The target is a minor tail protein from a tailed phage of the class Caudoviricetes, and the binder is a minibinder of 67 residues.

Target: MNRGAGLTLAPLSRKLVLPTTEERIMDRPKGYSVGITEVRKLYGNYRRPGTWPDGTTQYRVTVKNPAGKTMTFPYFHGPAITRTPTAGEVVGAAISDGMFWEQYPDFEEFCLETDQEPDSKEAKASYDACKSMSERTREIFGDDFDDWCEYSAE

Starting design: MREISIYVEKRGGIYTVIVYDEDRNELIYAEFDDEEEMLLFVASIIKYFVKKYKVNIKIRLVEYDLD

Computed backbone of the complex, before any changes:
């Protein structure tokens, strides 16, 4: 179903930049700041010019919650999208990643999903990275996690 | 694609993430000056490939530091 989606990259966002004619009022959770800073535009690829990430814009996202805790993560817009991503888009991507890794809280289940040997250093390192995504999103968004998920939808 | 390798390198305060497929084609290259940002990117990469290939994917994460 989700072909090409799922990095802290935008899903292949062919989403038309059109003003919505149907009003949907989903309140953004209060007390958060979402800073989105362009880091660089990526031109050329070392071995495959004209393919991803060629023409992609790299952003740095910093979310600060009401308690003053912060989370920093990247977001990438593909070449067809020239506008700055919205708070909903970048938070939605992070939450989606966090929710995905919550499905595999057990190290052995993670290793089965990724076809890795549980005794390998690679498995532990990759598990720690993925677990950090789920833990950090829950820590930062707290009780507002589901509200952010709804706000970020469509 | 059935296996991806993710290489993480730290050099001069810059974290570099390079992703190869099983044929050693470079799929992704990214740089970060923040460790958390780099690690969360790796988590996103793994999710992307696991979802793309489901039960037919093997992940290798290789870390090394160079000065």
């Amino acid at each position: 179903m989700n072909r090409g989606a799922g990095l802290t990259l935008a899903p292949l966002s062919r989403k038309l930049v059109l003003p919505t004619t149907e009003e949907r009022i989903m309140d953004r959770p209060k007390g958060y700041s979402v800073g989105i800073t362009e880091v660089r535009k990526l031109y050329g690829n070392y071995r495959r010019p004209g393919t991803w990430p060629d023409g992609t814009t790299q952003y740095r996202v910093t979310v600060k919650n009401p308690a003053g805790k912060t989370m920093t993560f990247p977001y990438f817009h593909g070449p067809a999208i020239t506008r700055t991503p919205t708070a909903g888009e970048v938070v939605g991507a992070a939450i989606s990643d966090g929710m995905f890794w919550e499905q595999y809280p057990d190290f052995e289940e993670f290793c089965l999903e990724t076809d890795q040997e549980p005794d390998s250093k690679e498995a532990k390192a990759s598990y720690d990275a993925c677990k950090s995504m789920s833990e950090r999103t829950r820590e930062i968004f707290g009780d507002d996690f589901d509200d952010w998920c709804e706000y970020s939808a469509e | 694609m059935r296996e991806i390798s993710i290489y993480v390198e730290k050099r001069g305060g810059i974290y570099t993430v390079i992703v190869y497929d099983e044929d050693r084609n470079e799929l992704i290259y990214a740089e970060f000056d923040d460790e958390e940002e780099m690690l969360l990117f790796v988590a996103s990469i793994i999710k992307y490939f696991v979802k793309k290939y489901k039960v037919n994917i093997k992940i290798r994460l290789v870390e090394y530091d160079l000065d």

How does the starting design sit? Mostly through its first helix, residues 36 to 51. L40, A43 and I46 face the target's M133, C130 and W101, K47 pairs with the target's D97, and E36 and E37 form salt bridges with the target's R136 and R60. Beside the helix, the binder's third strand lays I28 on the target's W52 and F32 on its P74 and F76. At the far edge, L61 of the fourth strand meets the target's A125. All structures and outcomes here are computed, not measured.

Begin on the third strand, where Y29 lightly touches the target's W52 and F32 lies against P74 and F76. What happens in the mutant with Y29T and F32T?

Prediction: the pair is computed to be unfavorable, so the running best stays. T29 makes only light contacts with the target's R40, L42 and W52, while T32 gains a hydrogen bond to R60. Probably that bond doesn't repay the lost aromatic surface.

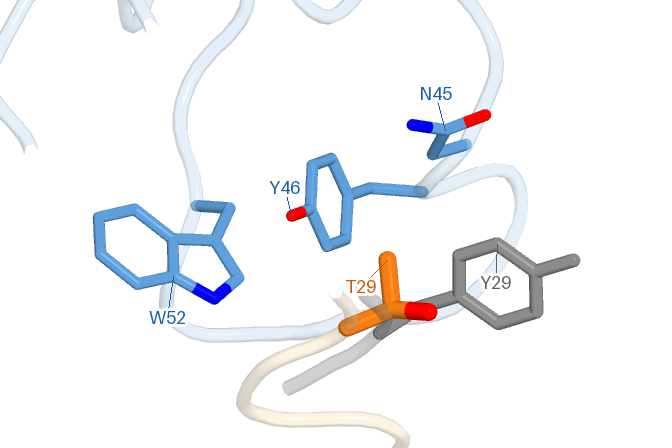
Y29T, with the old side chain in gray, the new one in orange and the target's N45, Y46 and W52 in blue. In every panel, a dashed line is a polar contact in that particular model; a bond that most other predictions lack is treated as absent in the text.

Now the middle of the helix. A43 nestles against the target's C130 and M133, and its backbone hydrogen-bonds to W101; I59, on the fourth strand, has no steady contact. What do A43K and I59T do?

Prediction: this mutant is a far poorer predicted binder, and the running best is unchanged. The model finds no dependable placement, so there are no new contacts to read. A long, charged lysine is probably a bad fit where a small alanine sat closely.

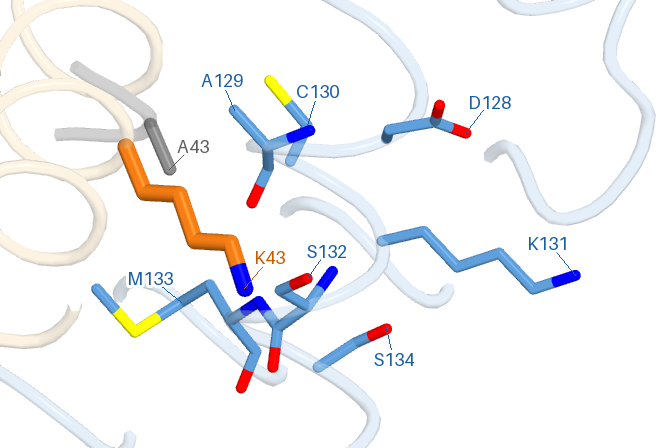
A43K laid onto the earlier design's pose, near the target's A129, C130 and M133.

Back on the third strand, L27 grazes the target's R48 and W52, and I28 rests on W52. Suppose the replacements are L27Q and I28F?

Prediction: roughly neutral, and the running best stays. Q27 lies along the target's R48, with backbone hydrogen bonding to T51; F28 moves onto T51, and F32 loses F76. Gains and losses may simply offset each other.

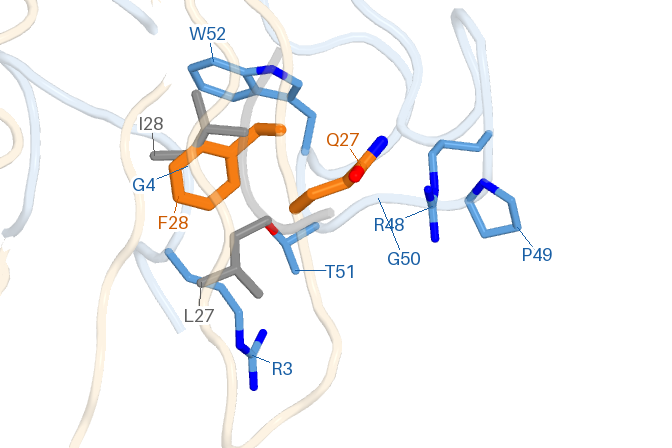
L27Q and I28F beside the target's R48, T51 and W52.

On the fourth strand, I57 brushes the target's T114 and D115, and L61 sits on A125. Do I57V and L61F help?

Prediction: they make a poorer predicted binder, and the running best holds. The pose shifts: F61 now meets the target's E122 instead of A125, and V57 still touches only lightly. L40 loses S132, though L39 gains A129. These mixed contacts don't settle the cause.

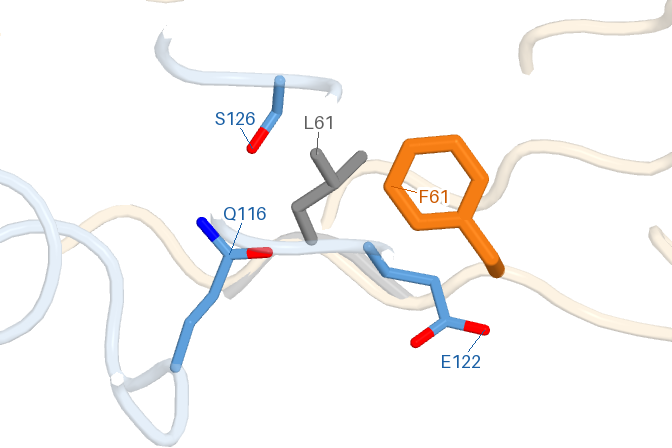
L61F, with the old binder laid onto the new pose, near the target's Q116, E122 and S126.

Next, the start of the helix. E36 hydrogen-bonds to the backbone of the target's T72 and pairs with R136; F41 covers P74 and F76; I45 and I59 have no steady contact. What follows from E36G, F41M, I45V and I59S together?

Prediction: the set is computed to be strongly unfavorable, leaving the running best in place. G36 only skims the target's R136, M41 keeps P74 and F76, V45 remains without steady contact, and S59 grazes E122. Losing the acid opposite R136 probably contributes, but four edits arrive together.

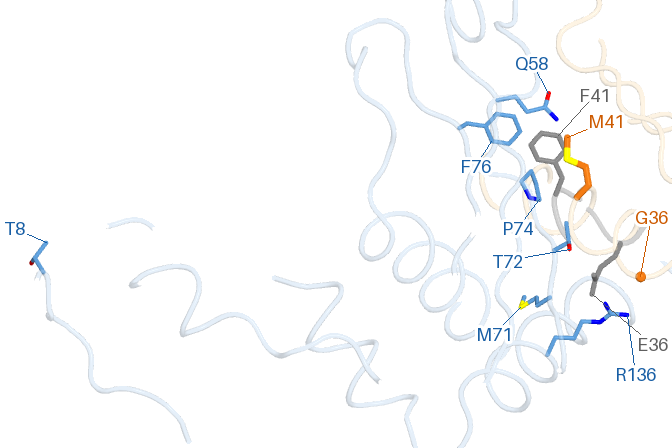
E36G and F41M near the target's T72, P74, F76 and R136.

F41M returns in other company. In the helix, V50 touches the target's E113 and T114; K58 and I59, on the fourth strand, touch nothing steadily. How does the mutant with F41M, V50K, K58L and I59Q fare?

Prediction: it is a far poorer predicted binder, and the running best remains. M41 keeps the target's F76 but not P74, K50 keeps only E113, L58 still has no contact, and Q59 reaches E122. The pose shifts, and L40 loses M71. Reduced nonpolar contact is a plausible reason, not an isolated one.

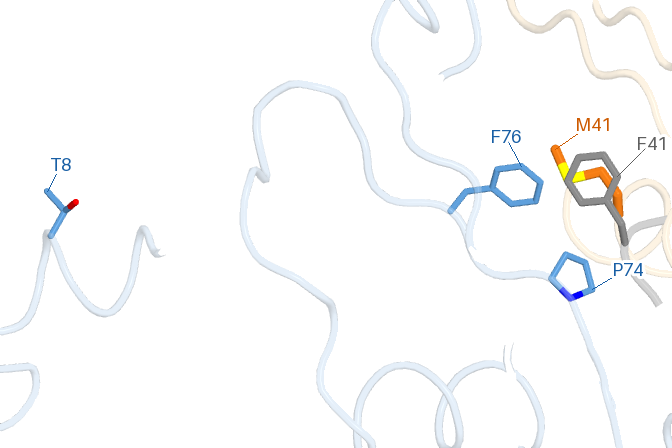
F41M near the target's T8, P74 and F76.

A30, on the third strand, only grazes the target's F76, while I46, in the helix, lies against W101, S126 and C130. What if they become A30Q and I46M?

Prediction: the two are computed to be favorable, and this mutant becomes the running best. Q30 hydrogen-bonds to the target's R40 and Q58, and M46 adds T114 to its old contacts. In the shifted pose, D21 and E22 also reach N45 and R48. A polar side chain beside polar partners, and a longer nonpolar one over W101, plausibly both help; neither is tested alone.

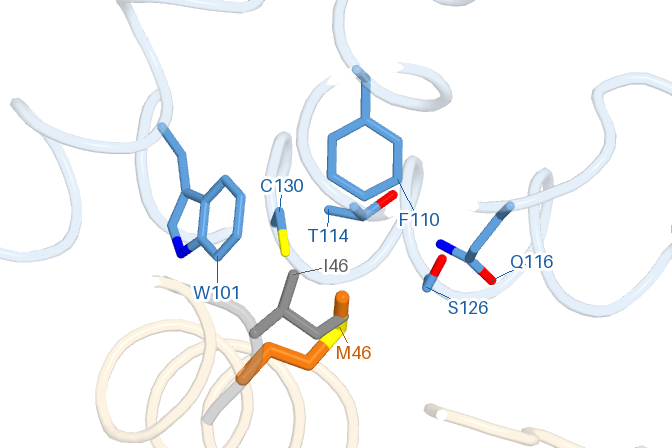
I46M near the target's W101, T114, S126 and C130.

From this new base, D23 bonds with the target's N45 and R48 from its loop, S44 touches P74 from the helix, M46 covers W101, T114, S126 and C130, and L61 has no steady contact. Would D23E, S44I, M46D and L61W improve things?

Prediction: no, this is a poorer predicted binder, and the running best stays. E23 keeps its salt bridge with the target's R48, I44 spreads over F73, P74, F76, D97 and M133, and W61 finds nothing. D46 retains W101 and hydrogen-bonds to S126; its short, charged side chain probably gives up useful nonpolar contact.

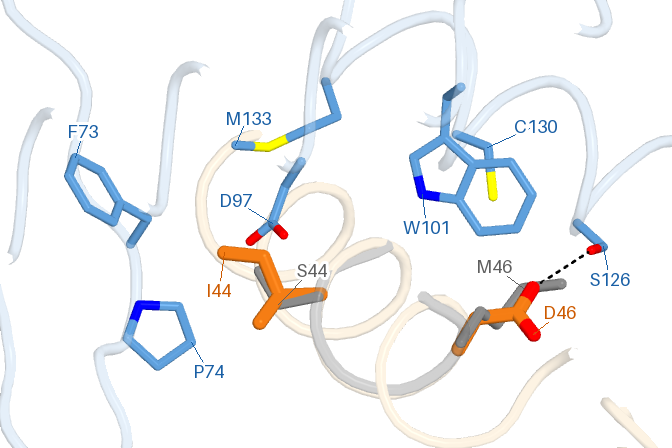
S44I and M46D near the target's P74, M133, W101 and S126.

Is an uncharged polar residue any easier to accept at 46? Try M46N with K58R, where K58 lightly touches the target's E122.

Prediction: the combination is computed to be unfavorable, and the running best is kept. N46 holds the target's W101 and C130 but loses T114 and S126, while R58 grazes D115 instead. Asparagine's shorter, polar side chain likely covers this surface less well.

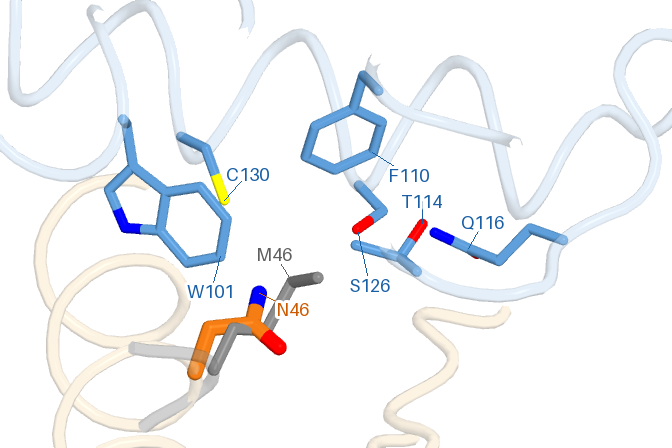
M46N near the target's W101, T114, S126 and C130.

Consider S44 again, in contact with the target's P74, and K54, a loop residue that skims D115. Do S44T and K54G matter?

Prediction: hardly, for the result is close to neutral and the running best does not change. T44 touches the target's P74 and F76, and G54 touches nothing steadily. The small gain at 44 may balance contacts lost elsewhere, including V50 with T114.

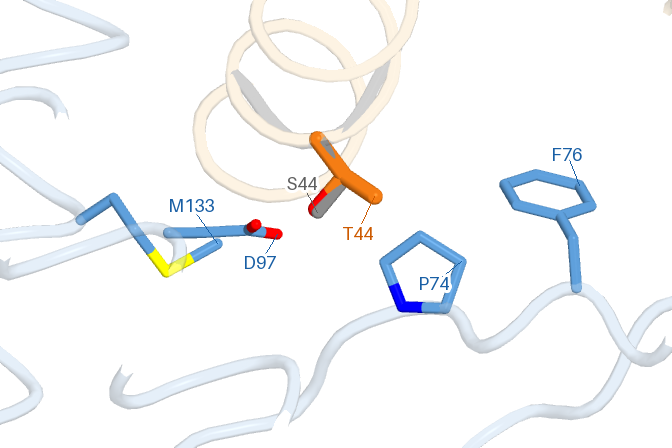
S44T near the target's P74, F76, D97 and M133.

L40 lies in the heart of the helix, against the target's M71, F73, S132 and M133. E22 pairs with R48 from its loop, S44 meets P74, and R60, on the fourth strand, is free of steady contact. What becomes of E22Q, L40Q, S44M and R60Y?

Prediction: the four together are computed to be strongly unfavorable, so the running best survives. Q40 keeps only the target's F73 and M133, Q22 loses R48, M44 turns to F76 and D97, and Y60 grazes E122. A polar amide is probably a poor trade for leucine among nonpolar neighbors, though its share can't be separated.

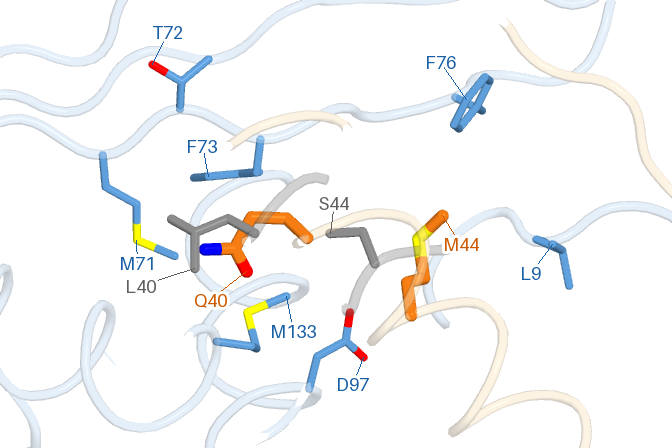
L40Q and S44M near the target's M71, F73, F76 and M133.

E37, near the helix start, pairs with the target's R60 and touches T72. L39 meets A129 and S132, K51 covers F100 and pairs with E113, and R60 of the binder has no steady contact. What do E37L, L39Y, K51S and R60V do?

Prediction: they yield a far poorer predicted binder, and the running best stands. L37 keeps the target's T72 but loses the R60 salt bridge; Y39 keeps A129, S51 keeps F100, and V60 stays without contact. Removing the negative charge opposite R60 is one likely cost among several.

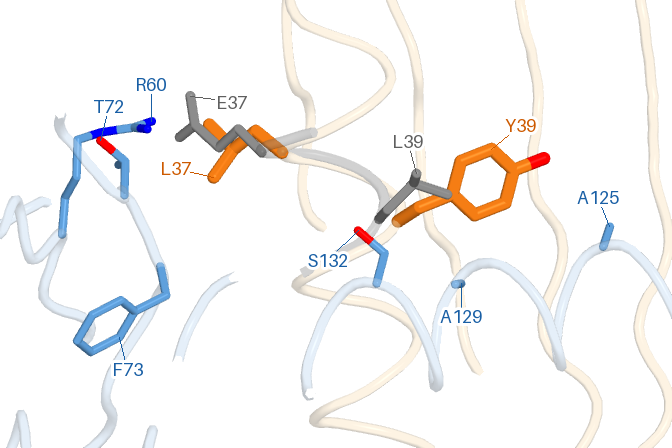
E37L and L39Y near the target's R60, T72, A129 and S132.

How replaceable are the polar contacts? D21 bonds with the target's N45 from its loop, Q30 with R40 and Q58, and E36 with R136, while L39 touches A129 and S132. The replacements are D21N, Q30M, E36A and L39M.

Prediction: together they are computed to be unfavorable, and the running best continues. M30 gathers the target's L42, W52, Q58 and F76, N21 has no steady contact, A36 only skims R136, and M39 keeps A129. Extra nonpolar contact at 30 apparently doesn't cover the lost polar bonds.

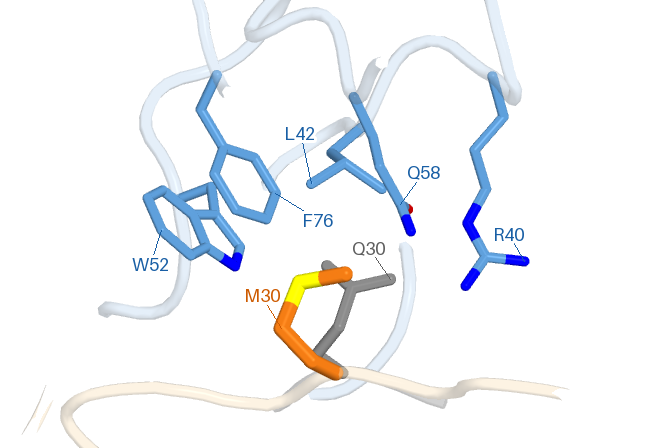
Q30M, with the old binder laid onto the new pose, near the target's R40, W52, Q58 and F76.

Toward the helix end, V50 touches the target's F100, W101 and T114, and K51 covers F100 and pairs with E113. S44 sits on P74, and R2, in a loop, grazes T51. What of R2K, S44V, V50M and K51E?

Prediction: little changes overall, and the running best keeps its place. M50 meets the target's W101, E113 and T114, V44 adds M133, E51 retains F100, and K2 has no steady contact. M50's broader nonpolar reach may offset the salt bridge lost at 51.

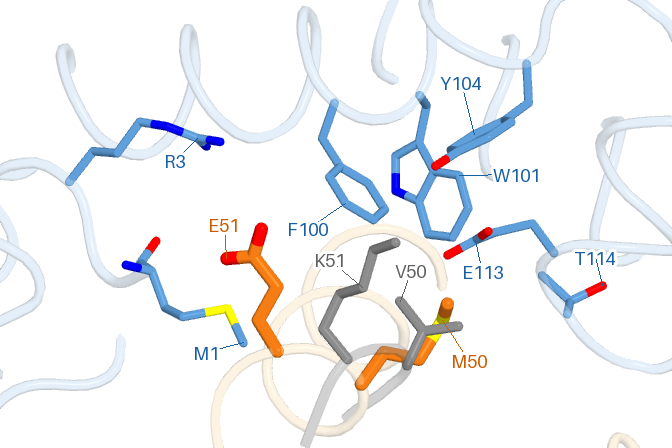
V50M and K51E near the target's F100, W101, E113 and T114.

Can E37 reverse its charge? It pairs with the target's R60 and touches T72. L27 lies on G44, W52 and P53, L40 on M71, F73, S132 and M133, and Y48, in the helix, on W52. The mutant carries L27Y, E37R, L40F and Y48D.

Prediction: it is a far poorer predicted binder, and the running best is retained. R37 hydrogen-bonds to the target's Q58 but crowds R60 with like charge. F40 keeps its old contacts and adds R136, Y27 shifts to P49, and D48 loses W52. Charge repulsion probably hurts, alongside the other changes.

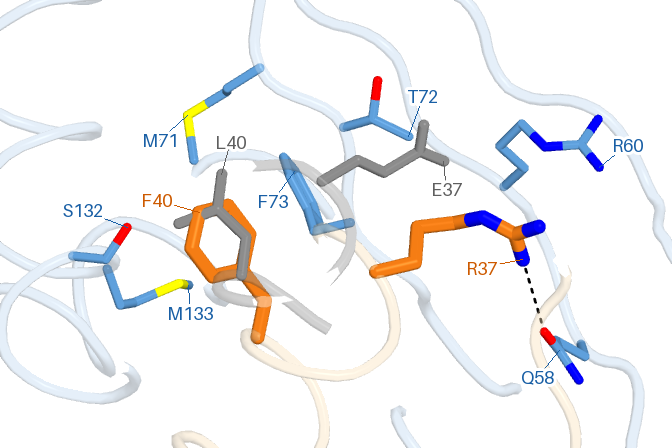
E37R and L40F near the target's R60, M71, F73 and M133.

Then is it enough to keep the negative charge? E37D shortens the side chain that pairs with the target's R60, and L27M alters the one on G44, W52 and P53.

Prediction: even this modest pair is computed to be strongly unfavorable, and the running best stays. D37 only grazes the target's T72 and loses R60, while M27 touches T51 and W52. Aspartate is probably too short here, although L27M may contribute.

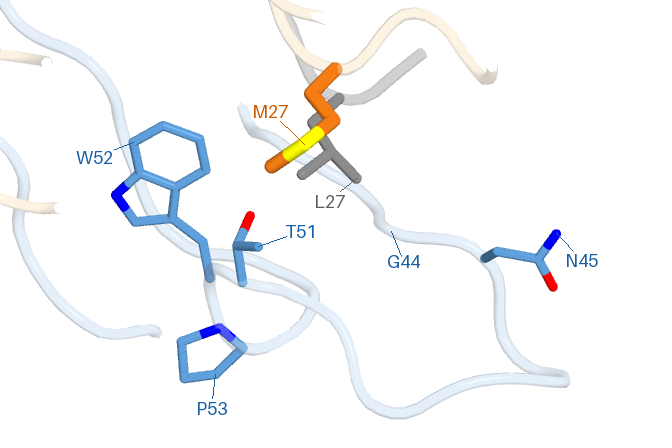
L27M near the target's T51, W52 and P53.

Return to the outer parts of the helix: L39 on the target's A129 and S132, V50 on F100, W101 and T114, K51 on F100 and paired with E113, and K52 with no steady contact. What if they become L39K, V50M, K51V and K52R?

Prediction: this mutant is a better predicted binder and becomes the running best. K39 forms a salt bridge with the target's D128 and keeps A129; M50 meets W101, E113 and T114; V51 keeps F100; R52 remains without contact. L61 also gains K121 and E122. Opposite charges at K39 and D128 plausibly help, but the four edits share the credit.

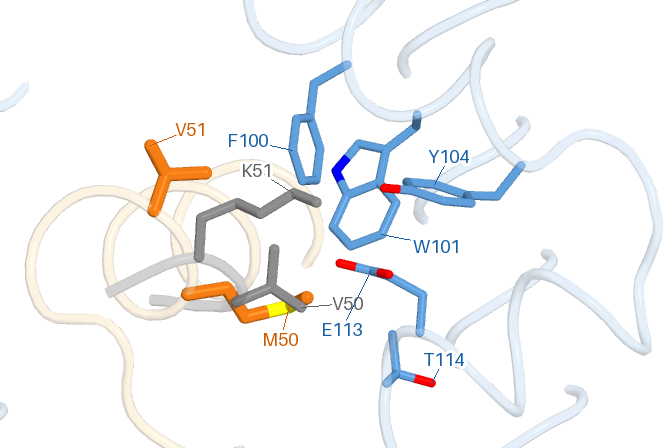
V50M and K51V near the target's F100, W101, E113 and T114.

Finally, from this base, L40 faces the target's M71, S132 and M133, F41 touches Q58 and P74, and Y48 rests on W52; I4, on the first strand, touches nothing steadily. What do I4H, L40R, F41L and Y48G bring?

Prediction: a far poorer predicted binder, so the running best is final. R40 touches the target's F73 and M133 and hydrogen-bonds to T137, L41 only skims P74 and F76, G48 loses W52, and H4 stays without contact. A charged side chain in a largely nonpolar spot, plus lost aromatic surface, probably explains much of this.

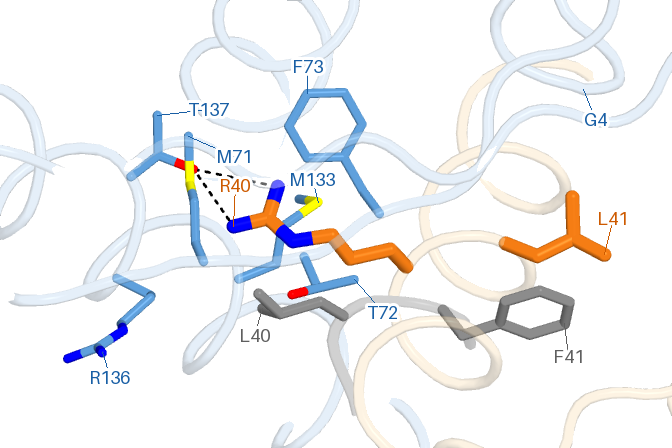
L40R and F41L near the target's M71, F73, M133 and T137.

The overall best therefore carries A30Q, L39K, I46M, V50M, K51V and K52R, and is a far better predicted binder than the starting design.

Final design: MREISIYVEKRGGIYTVIVYDEDRNELIYQEFDDEEEMKLFVASIMKYFMVRYKVNIKIRLVEYDLD

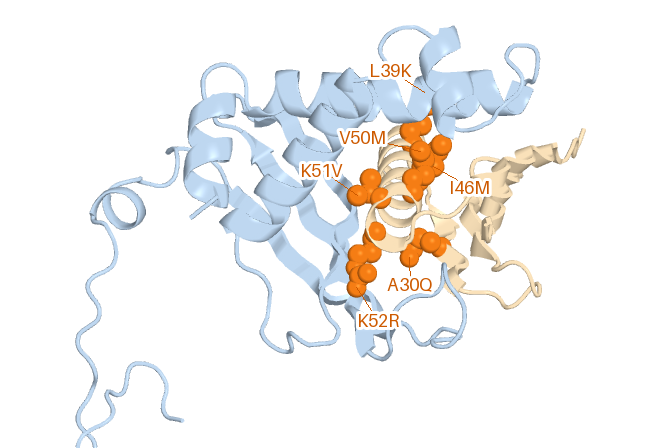
The whole final complex, target in pale blue and binder in pale orange, with the side chains that differ from the start as orange spheres.

What does this target want from a binder? The predictions favor a helix with a nonpolar face: leucine at 40 against the target's M71 and M133, small alanine at 43, and methionine at 46 over W101 and C130, where aspartate and asparagine both sit in poorer mutants. Methionine at 50 appears in one neutral set and one favorable one. Around that face they favor matched charge: glutamate at 36 for the target's R136, glutamate at 37 for R60, and lysine at 39 for D128. Position 37 looks especially demanding, since leucine, arginine and aspartate all appear in far poorer mutants. On the third strand, glutamine at 30 suits the target's R40 and Q58.

Other positions look more forgiving: 44 accepts threonine or valine in neutral sets, and 51 tolerates several side chains. The things to avoid are polar or charged residues at 40, bulk at 43, and loss of the aromatics at 41 and 48, whose replacements occur only in far poorer mutants. Nearly all these edits came in groups, so each lesson is a lead to test singly, not a settled rule.